# Designing a minibinder against a fungal inhibitor I9 domain

A surface that mixes greasy side chains, acidic groups and exposed backbone poses a problem of matching. A binder must cover the nonpolar patches while paying, with new polar interactions, for the water it strips from everything else. The target here, an inhibitor I9 domain-containing protein from leotiomyceta, presents such a surface across its strands and loops. The binder is a 94-residue miniprotein built from helices and a sheet.

Target sequence: MGTGAPRRSVIVTFPDDTPASVVEAAKKAITDAGGSITHSYNLIKGFAAEATTSSLNTVAALGVGYPPMIEDDQIVSIDDPDN

Starting binder sequence: SLLKRELRRFLKRVLRENRDVRSPDELYEVIERALREIEREFGVRAGVQRIDSEDGREVVFLAKFERDGRTYLIEIIGRRPSPGEKFDKFITKQ

Predicted complex (target, then binder):
């Protein structure tokens, strides 16, 4: 009964032709593991989330045929230098 | 990608020039105008989804850009201490 693995702030996106059931199963995998969905997108198949690494591994596995891109959400101020 | 960096830099500049916006609606107009300029300057199609927080202190804009079959996403977040106050922080995804 640990306090749990650290959660990562991520954005998860799927190919445009991904069935909605795959995207929703990915969200469920995250929430079942104690994570949360921060934003759901309608312009693209994807969402922002706070998720454990194990749940993100499950999300990647759900995407056979529709591989998701999972990016850490590195939020920076507009006053910070660009690359 | 190089294009995504240029798009983010453009949006950051617009936000810096418009720090005094007073509401989520005004911020949305600033962003929409910037997207039209970006479409012309960079030859992309652009769209935006606005997501307001339940407590009114945060508004998120997901900007979507398309060119040559490729899609680029940039998330813009405005935060304010309470509804009715000016935004005091603007954030983009790096």
């Amino acid at each position: 009964m640990g306090t749990g693995a650290p959660r990562r702030s991520v954005i998860v996106t799927f190919p445009d032709d991904t069935p909605a059931s795959v995207v929703e199963a990915a969200k469920k995998a995250i929430t079942d593991a104690g994570g949360s969905i921060t934003h759901s997108y309608n312009l693209i198949k994807g969402f922002a989330a706070e998720a454990t690494t194990s749940s993100l591994n499950t999300v990647a596995a759900l995407g056979v045929g529709y591989p998701p891109m999972i990016e850490d959400d590195q939020i920076v101020s507009i006053d910070d230098p660009d690359n | 990608s190089l294009l995504k960096r240029e798009l983010r830099r453009f949006l950051k500049r617009v936000l810096r020039e418009n720090r005094d916006v007073r509401s989520p609606d005004e911020l949305y107009e600033v962003i929409e105008r910037a997207l039209r300029e970006i479409e012309r300057e960079f030859g992309v199609r652009a769209g935006v989804q606005r997501i307001d927080s339940e407590d009114g202190r945060e508004v998120v804009f997901l900007a979507k850009f398309e060119r040559d079959g490729r899609t680029y996403l940039i998330e813009i977040i405005g935060r304010r201490p309470s509804p009715g106050e000016k935004f005091d922080k603007f954030i983009t995804k790096q």

Every structure and outcome below is computed, and none rests on a binding measurement. Each mutant is made from the best design so far, called the template, and is compared with it. Edits always refer to the binder.

## 1. Q94L

The predicted binding outlook for Q94L is likely neutral. Gln94, at the binder's C-terminus, pairs its backbone with target Gln74 and rests against target Val76. Leucine gives up both contacts and meets target Ile11 instead, while binder Arg9 loses its salt bridge to target Asp82. The new nonpolar contact may roughly offset these losses. The template stays.

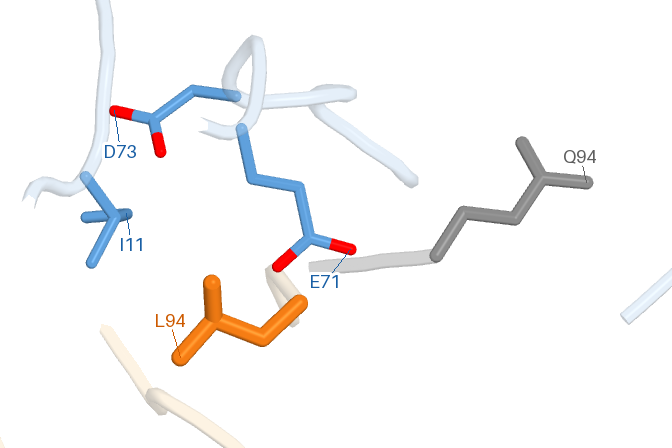
Q94L near target Ile11, Glu71 and Asp73, with the old binder laid onto the new pose, the old side chain in gray, the new one in orange and target residues in blue. Dashes in these pictures mark polar contacts in a single prediction; the description keeps to bonds found in a majority of the models.

## 2. V60T

In the V60T mutant, the predicted interaction with the target is weakened. Val60, in the binder's second strand, lies against target His39. With threonine, no reliable bound arrangement emerges, so its contacts cannot be described. The two side chains have nearly the same shape, which suggests that a hydroxyl is a poor substitute for a methyl beside this ring. Valine is kept.

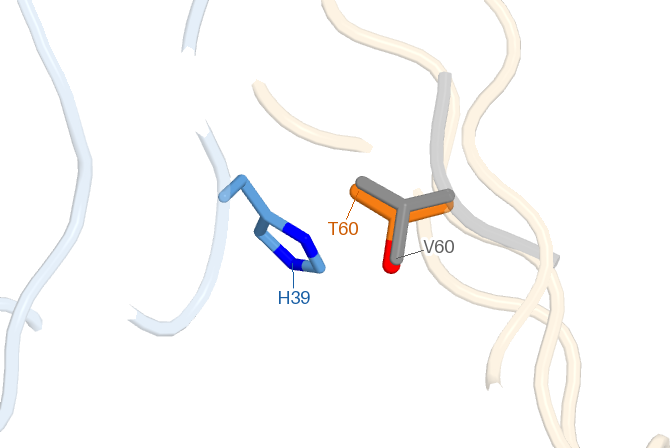
V60T beside target His39.

## 3. F90I

Prediction places F90I level with the template. Phe90, in the fourth strand, touches target Ile78 and shares a backbone hydrogen bond with it. Isoleucine keeps the nonpolar contact but not the bond. Nearby, binder Lys93 gains contact with target Gln74 and Ile75, while binder Gln49 loses a hydrogen bond to the target's Ser40 backbone. An aromatic ring appears dispensable in this arrangement, but the edit offers no advantage and is dropped.

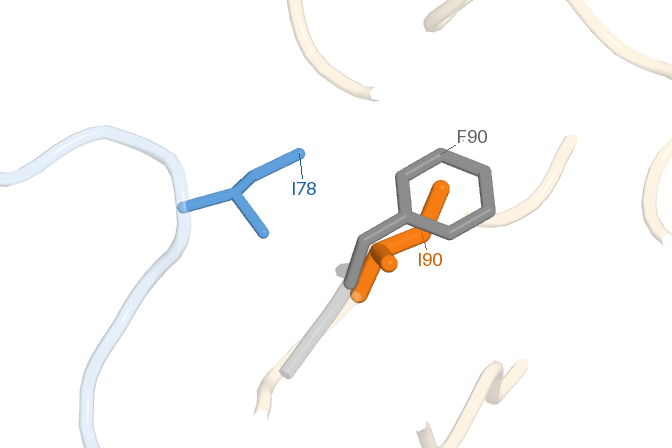
F90I beside target Ile78.

## 4. K89F

Judged against the template, the K89F mutant's predicted hold on the target is far firmer. Lys89, in the fourth strand, has no lasting contact with the target. Phenylalanine settles against target Ile78 and forms a backbone hydrogen bond with it, the role Phe90 plays in the starting design.

This suggests that the strand slips by one residue, with the ring providing a good nonpolar partner for the isoleucine. Other contacts shift too. Binder Glu75 now touches target Ile11 and Ile75. In the first helix, Arg8 gains a hydrogen bond to target Asn83, while Arg5, Arg9 and Lys12 lose contacts. K89F becomes the template.

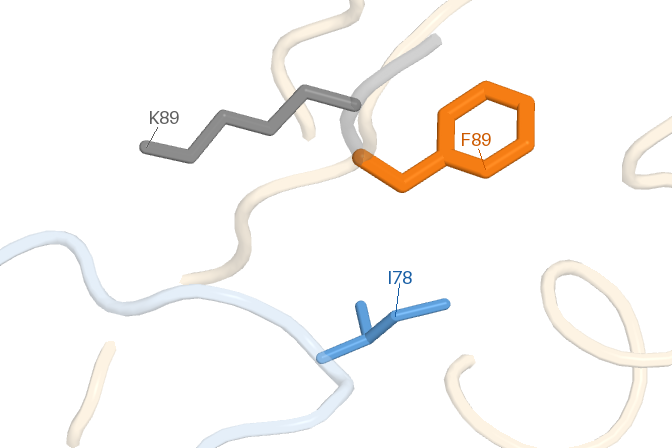
K89F beside target Ile78, with the old binder laid onto the new pose.

## 5. R19L

For R19L, the computed binding outlook is likely neutral. Arg19, in the loop after the first helix, forms a salt bridge with target Asp79, whereas leucine only grazes target Ile78. The ion pair seems to contribute little, as is common when water competes for both charges. Arginine remains.

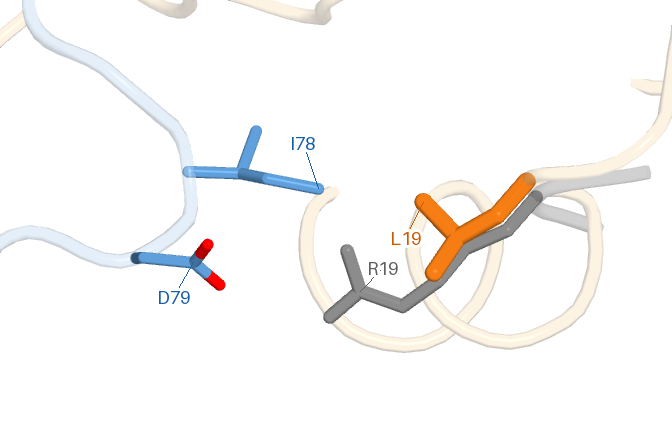
R19L near target Ile78 and Asp79.

## 6. E58Q

With E58Q, the modelled interaction is weakened. Position 58, in the second strand, only brushes target His39, whether it holds glutamate or glutamine. The contacts do not explain the loss, although a longer-range effect of removing the charge is possible. Glutamate is kept.

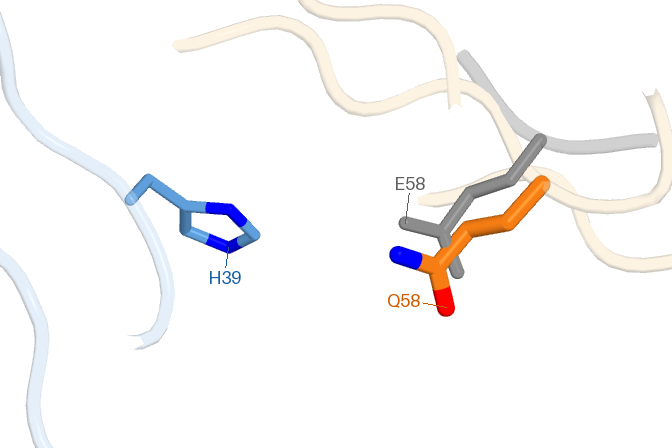
E58Q near target His39.

## 7. E75K

Prediction ranks E75K above the template. Binder Glu75, in the third strand, touches target Ile11 and Ile75 and forms a hydrogen bond with target Tyr41, but it also holds its negative charge close to target Asp73. Lysine gives up those contacts and forms a salt bridge with the aspartate. Binder Lys12 also gains contact with target Asn83.

Turning a repulsion into an attraction plausibly outweighs the lost packing and hydrogen bond. The mutant becomes the template, which now carries K89F and E75K.

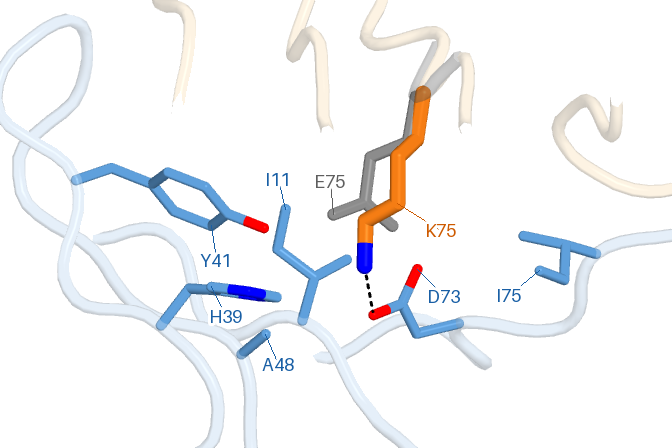
E75K among target Ile11, His39, Tyr41, Ala48, Asp73 and Ile75.

## 8. I77V

Compared with the template, the I77V mutant's expected hold is neither firmer nor looser. Binder Ile77, in the third strand, leans on target Ile75, and valine does the same with one carbon fewer. Binder Leu62 picks up a contact with target Ile11. Either branched side chain seems adequate, and the template is unchanged.

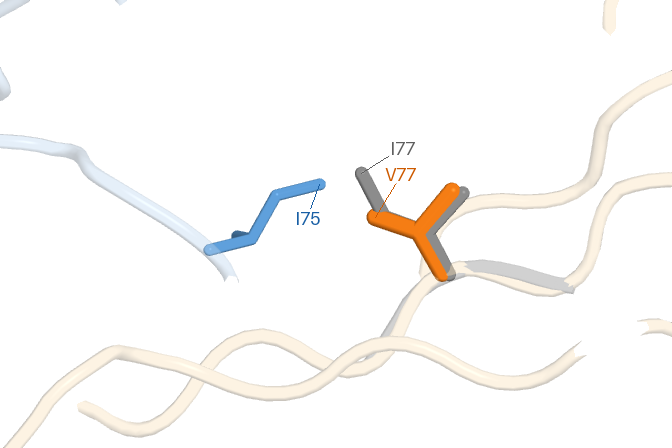
I77V beside target Ile75.

## 9. L62W

The predicted binding outlook for L62W is likely negative, by a wide margin. Leu62, in the second strand, fits against target Tyr41 and Ile44. Tryptophan keeps Tyr41 but trades Ile44 for target Ile11.

Hydrogen bonds rearrange around it. Binder Gln49 loses its bond to the backbone of target Leu43 and gains one to Ser40, while binder Lys64 takes up Leu43. Farther away, binder Arg8 and Lys12 let go of target Asn83. The indole is probably too bulky for this space and disturbs how the two proteins sit together. Leucine stays.

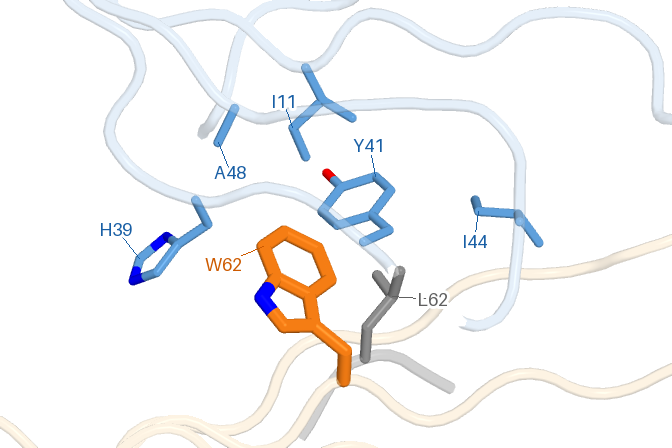
L62W among target Ile11, His39, Tyr41, Ile44 and Ala48.

## 10. P83S

In the P83S mutant, the computed interaction is preserved. Binder position 83 lies in a loop, where neither proline nor serine keeps any contact with the target. The loop apparently tolerates losing proline's rigidity, but the edit is not adopted here.

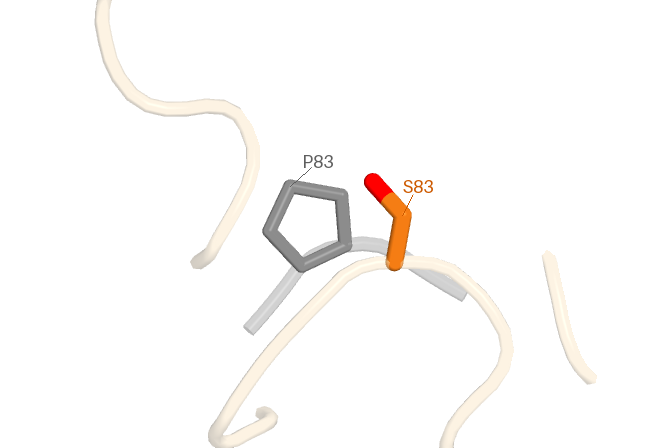
P83S, with no target residue close enough to be drawn.

## 11. Q49L

Prediction puts Q49L far below the template. Gln49, in the first strand, lies along target Tyr41, Asn42 and Leu43 and forms hydrogen bonds to the backbone of the latter two. Leucine still touches Tyr41 and Leu43, but its side chain cannot make those bonds. Binder Leu62 and Leu73 also lose target Ile44, and binder Lys64 loses Leu43.

New salt bridges, from binder Lys4 to target Glu71 and from binder Lys64 to target Asp16, do not rescue the mutant. The likely lesson is that this target loop needs a polar partner for its backbone, which also helps seat the nonpolar contacts around it. The edit is discarded.

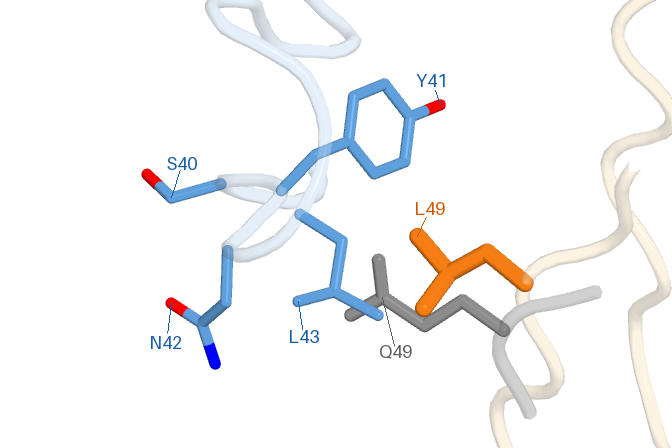
Q49L beside target Ser40, Tyr41, Asn42 and Leu43.

## 12. Q49M, L73W, K75D and R79N

With Q49M, L73W, K75D and R79N together, the predicted hold is far looser than the template's. In the template, binder Gln49 bonds to the target's loop backbone. In the binder's third strand, Leu73 touches target Ile44, Lys75 pairs with target Asp73, and Arg79 skims target Ile75.

The mutant yields no dependable model of the complex. Methionine lacks glutamine's amide, tryptophan adds bulk, and aspartate could restore the repulsion with target Asp73. Any of these might matter, but no edit can be singled out, and none is kept.

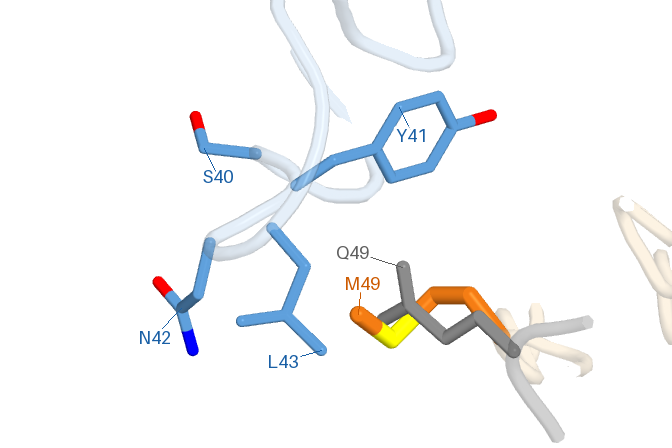
Q49M beside target Ser40, Tyr41, Asn42 and Leu43.

## 13. K12S, I51T, F89Q and I91S

For K12S, I51T, F89Q and I91S combined, the predicted binding outlook is strongly negative. In the template, Lys12 of the first helix touches target Asn83, and Ile51 of the first strand touches target His39 and Tyr41. Binder Phe89 and Ile91 flank target Ile78, pairing their backbones with target Ile78 and Val76, respectively.

The mutant cannot be placed on the target with confidence. Making several nonpolar side chains polar probably removes too much hydrophobic contact, though the share of each edit is unknown. The template stands.

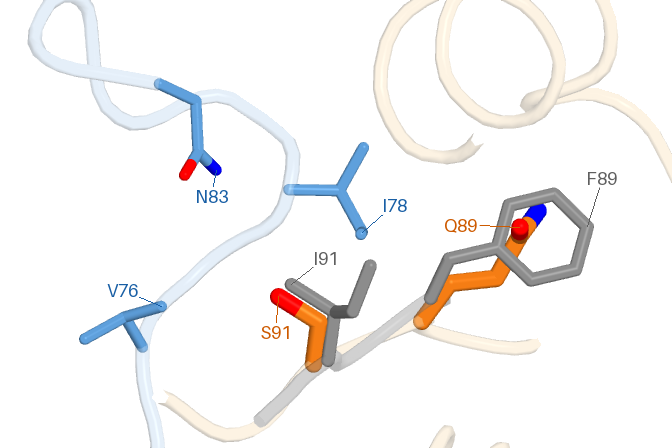
I91S and F89Q near target Val76, Ile78 and Asn83.

## 14. E32L, Q49E, P83S and T92S

In the mutant carrying E32L, Q49E, P83S and T92S, the predicted interaction is strengthened. Binder positions 32, in the second helix, and 83 have no regular target contact before or after. Position 92, in the fourth strand, only grazes target Gln74 and Ile75 with either side chain.

Glu49 keeps glutamine's packing and its hydrogen bonds to the backbone of target Asn42 and Leu43, and adds a bond to target His39. Salt bridges also form from binder Lys4 to target Glu71 and from binder Lys64 to target Asp16. Q49E is a plausible contributor, but it is not tested alone; only P83S is, with no clear effect. All four edits enter the template.

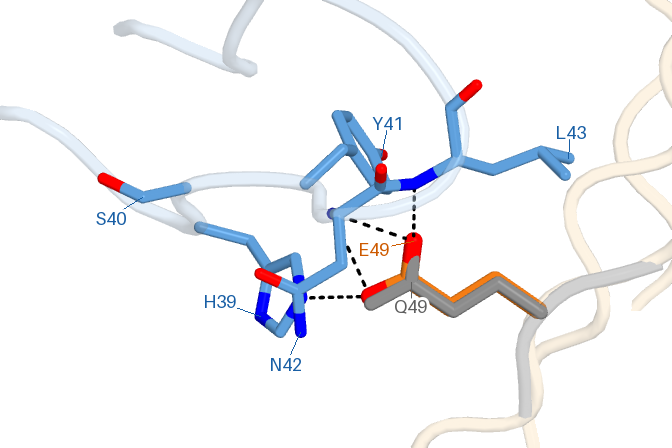
Q49E beside target His39, Ser40, Tyr41, Asn42 and Leu43.

## 15. F90Y

The prediction for F90Y is level with the template. Phe90 now lies across target Ile75, Val76 and Ser77, and tyrosine covers the same residues without gaining a hydrogen bond. Binder Glu49 loses its bond to target His39 at no evident cost, which argues against crediting that bond for the previous gain. Phenylalanine is retained.

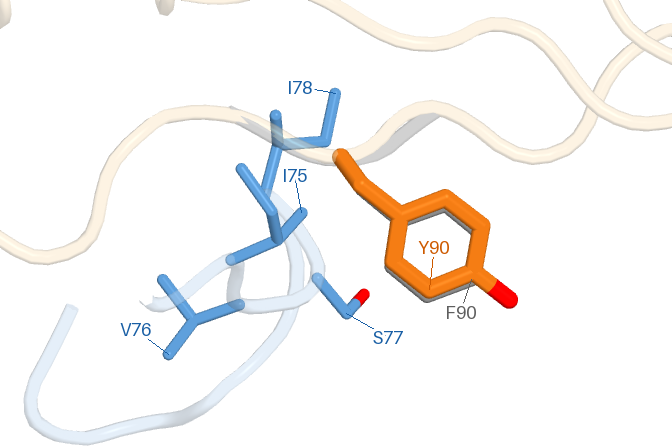
F90Y beside target Ile75, Val76, Ser77 and Ile78.

## 16. I77V

Against the present template, I77V again leaves the predicted hold neither firmer nor looser. Valine maintains isoleucine's contact with target Ile75, which binder Lys75 now touches as well. The agreement between two backgrounds supports some freedom of size at this position. Isoleucine stays.

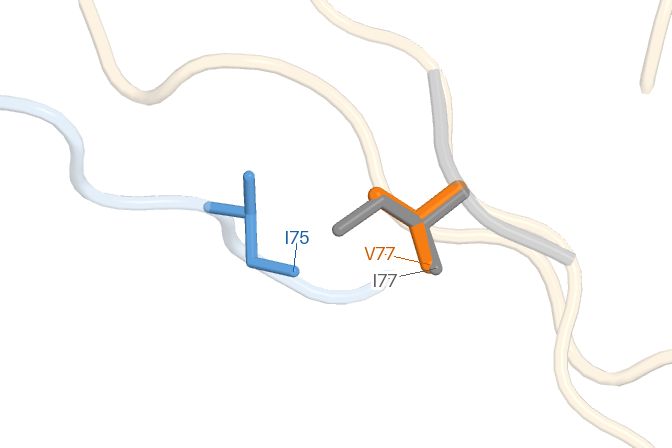
I77V beside target Ile75.

## 17. P81D

The modelled binding outlook for P81D is likely neutral. Neither proline nor aspartate at this binder loop position engages the target. Binder Leu73 gains a contact with target Met69, and the bond from binder Glu49 to target His39 again disappears without apparent penalty. The added charge is probably too remote to matter, and the edit is not carried forward.

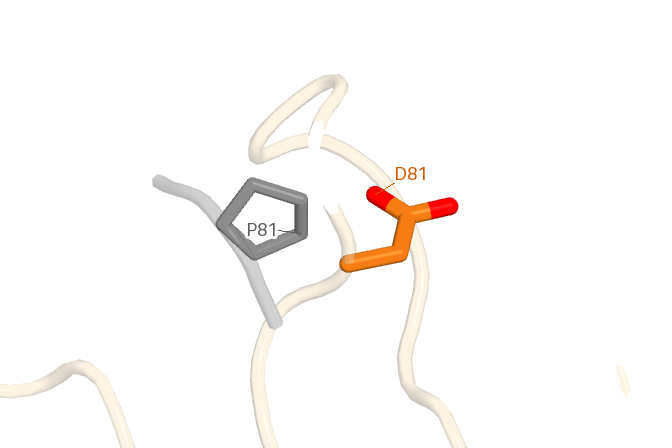
P81D, with no target residue close enough to be drawn.

## 18. R19V, K64V, F90V and I91L

With R19V, K64V, F90V and I91L, the predicted interaction is greatly weakened. Binder Val19 loses the salt bridge to target Asp79. Val64, in the second strand, still touches target Leu43 and Ile44 but loses the bridge to Asp16. Val90 reaches target Ile75 and Val76 but no longer Ser77. Leu91 preserves both the backbone bond to target Val76 and the contact with Ile78.

Since R19L loses the Asp79 bridge harmlessly, suspicion falls more on the other changes, but their effects cannot be separated. The template is retained.

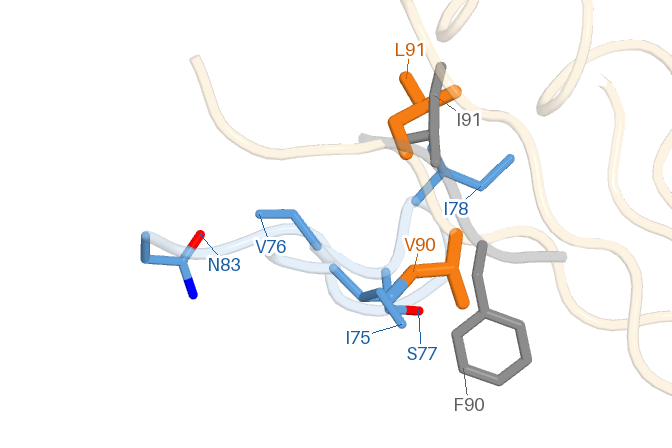
I91L and F90V near target Ile75, Val76, Ser77, Ile78 and Asn83.

## What the predictions favor

The best design is mutant 14, which carries E32L, Q49E, E75K, P83S, K89F and T92S. It is predicted to bind far better than the starting design, and its interface is modelled with confidence.

Final binder sequence: SLLKRELRRFLKRVLRENRDVRSPDELYEVILRALREIEREFGVRAGVERIDSEDGREVVFLAKFERDGRTYLIKIIGRRPSSGEKFDFFISKQ

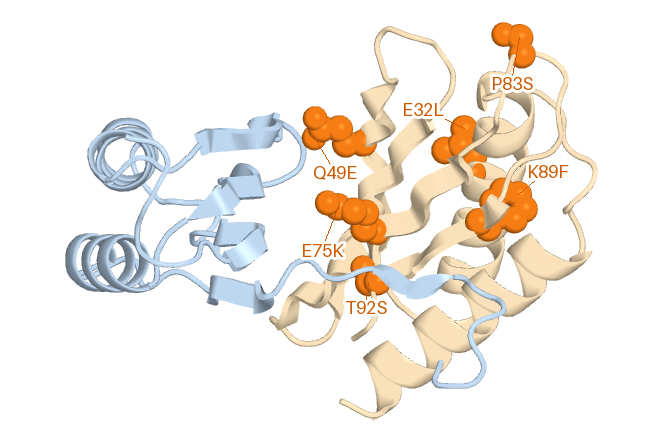
The whole final complex, with the target in pale blue, the binder in pale orange and the side chains that differ from the start as orange spheres.

The predictions favor a binder that pairs its backbone with target Gln74, Val76 and Ile78, here through Lys93, Ile91 and Phe89. Nonpolar side chains should accompany this pairing, above all phenylalanine at binder position 89 against target Ile78. Either phenylalanine or tyrosine serves at binder position 90, and either isoleucine or valine at 77.

The target's stretch from His39 to Ile44 calls for both kinds of chemistry. Its backbone favors a hydrogen-bonding side chain, glutamine or glutamate, at binder position 49. Its side chains are best met by moderately sized nonpolar residues, as with binder Ile51, Val60, Leu62 and Leu73.

Among the charges, lysine at binder position 75, opposite target Asp73, has the clearest support. The bridges to target Asp16 and Glu71 are of unproven value, and the one to Asp79 seems expendable. The predictions argue against an acid facing target Asp73 and, in the binder, against leucine at 49, threonine at 60, tryptophan at 62 and glutamine in place of Glu58.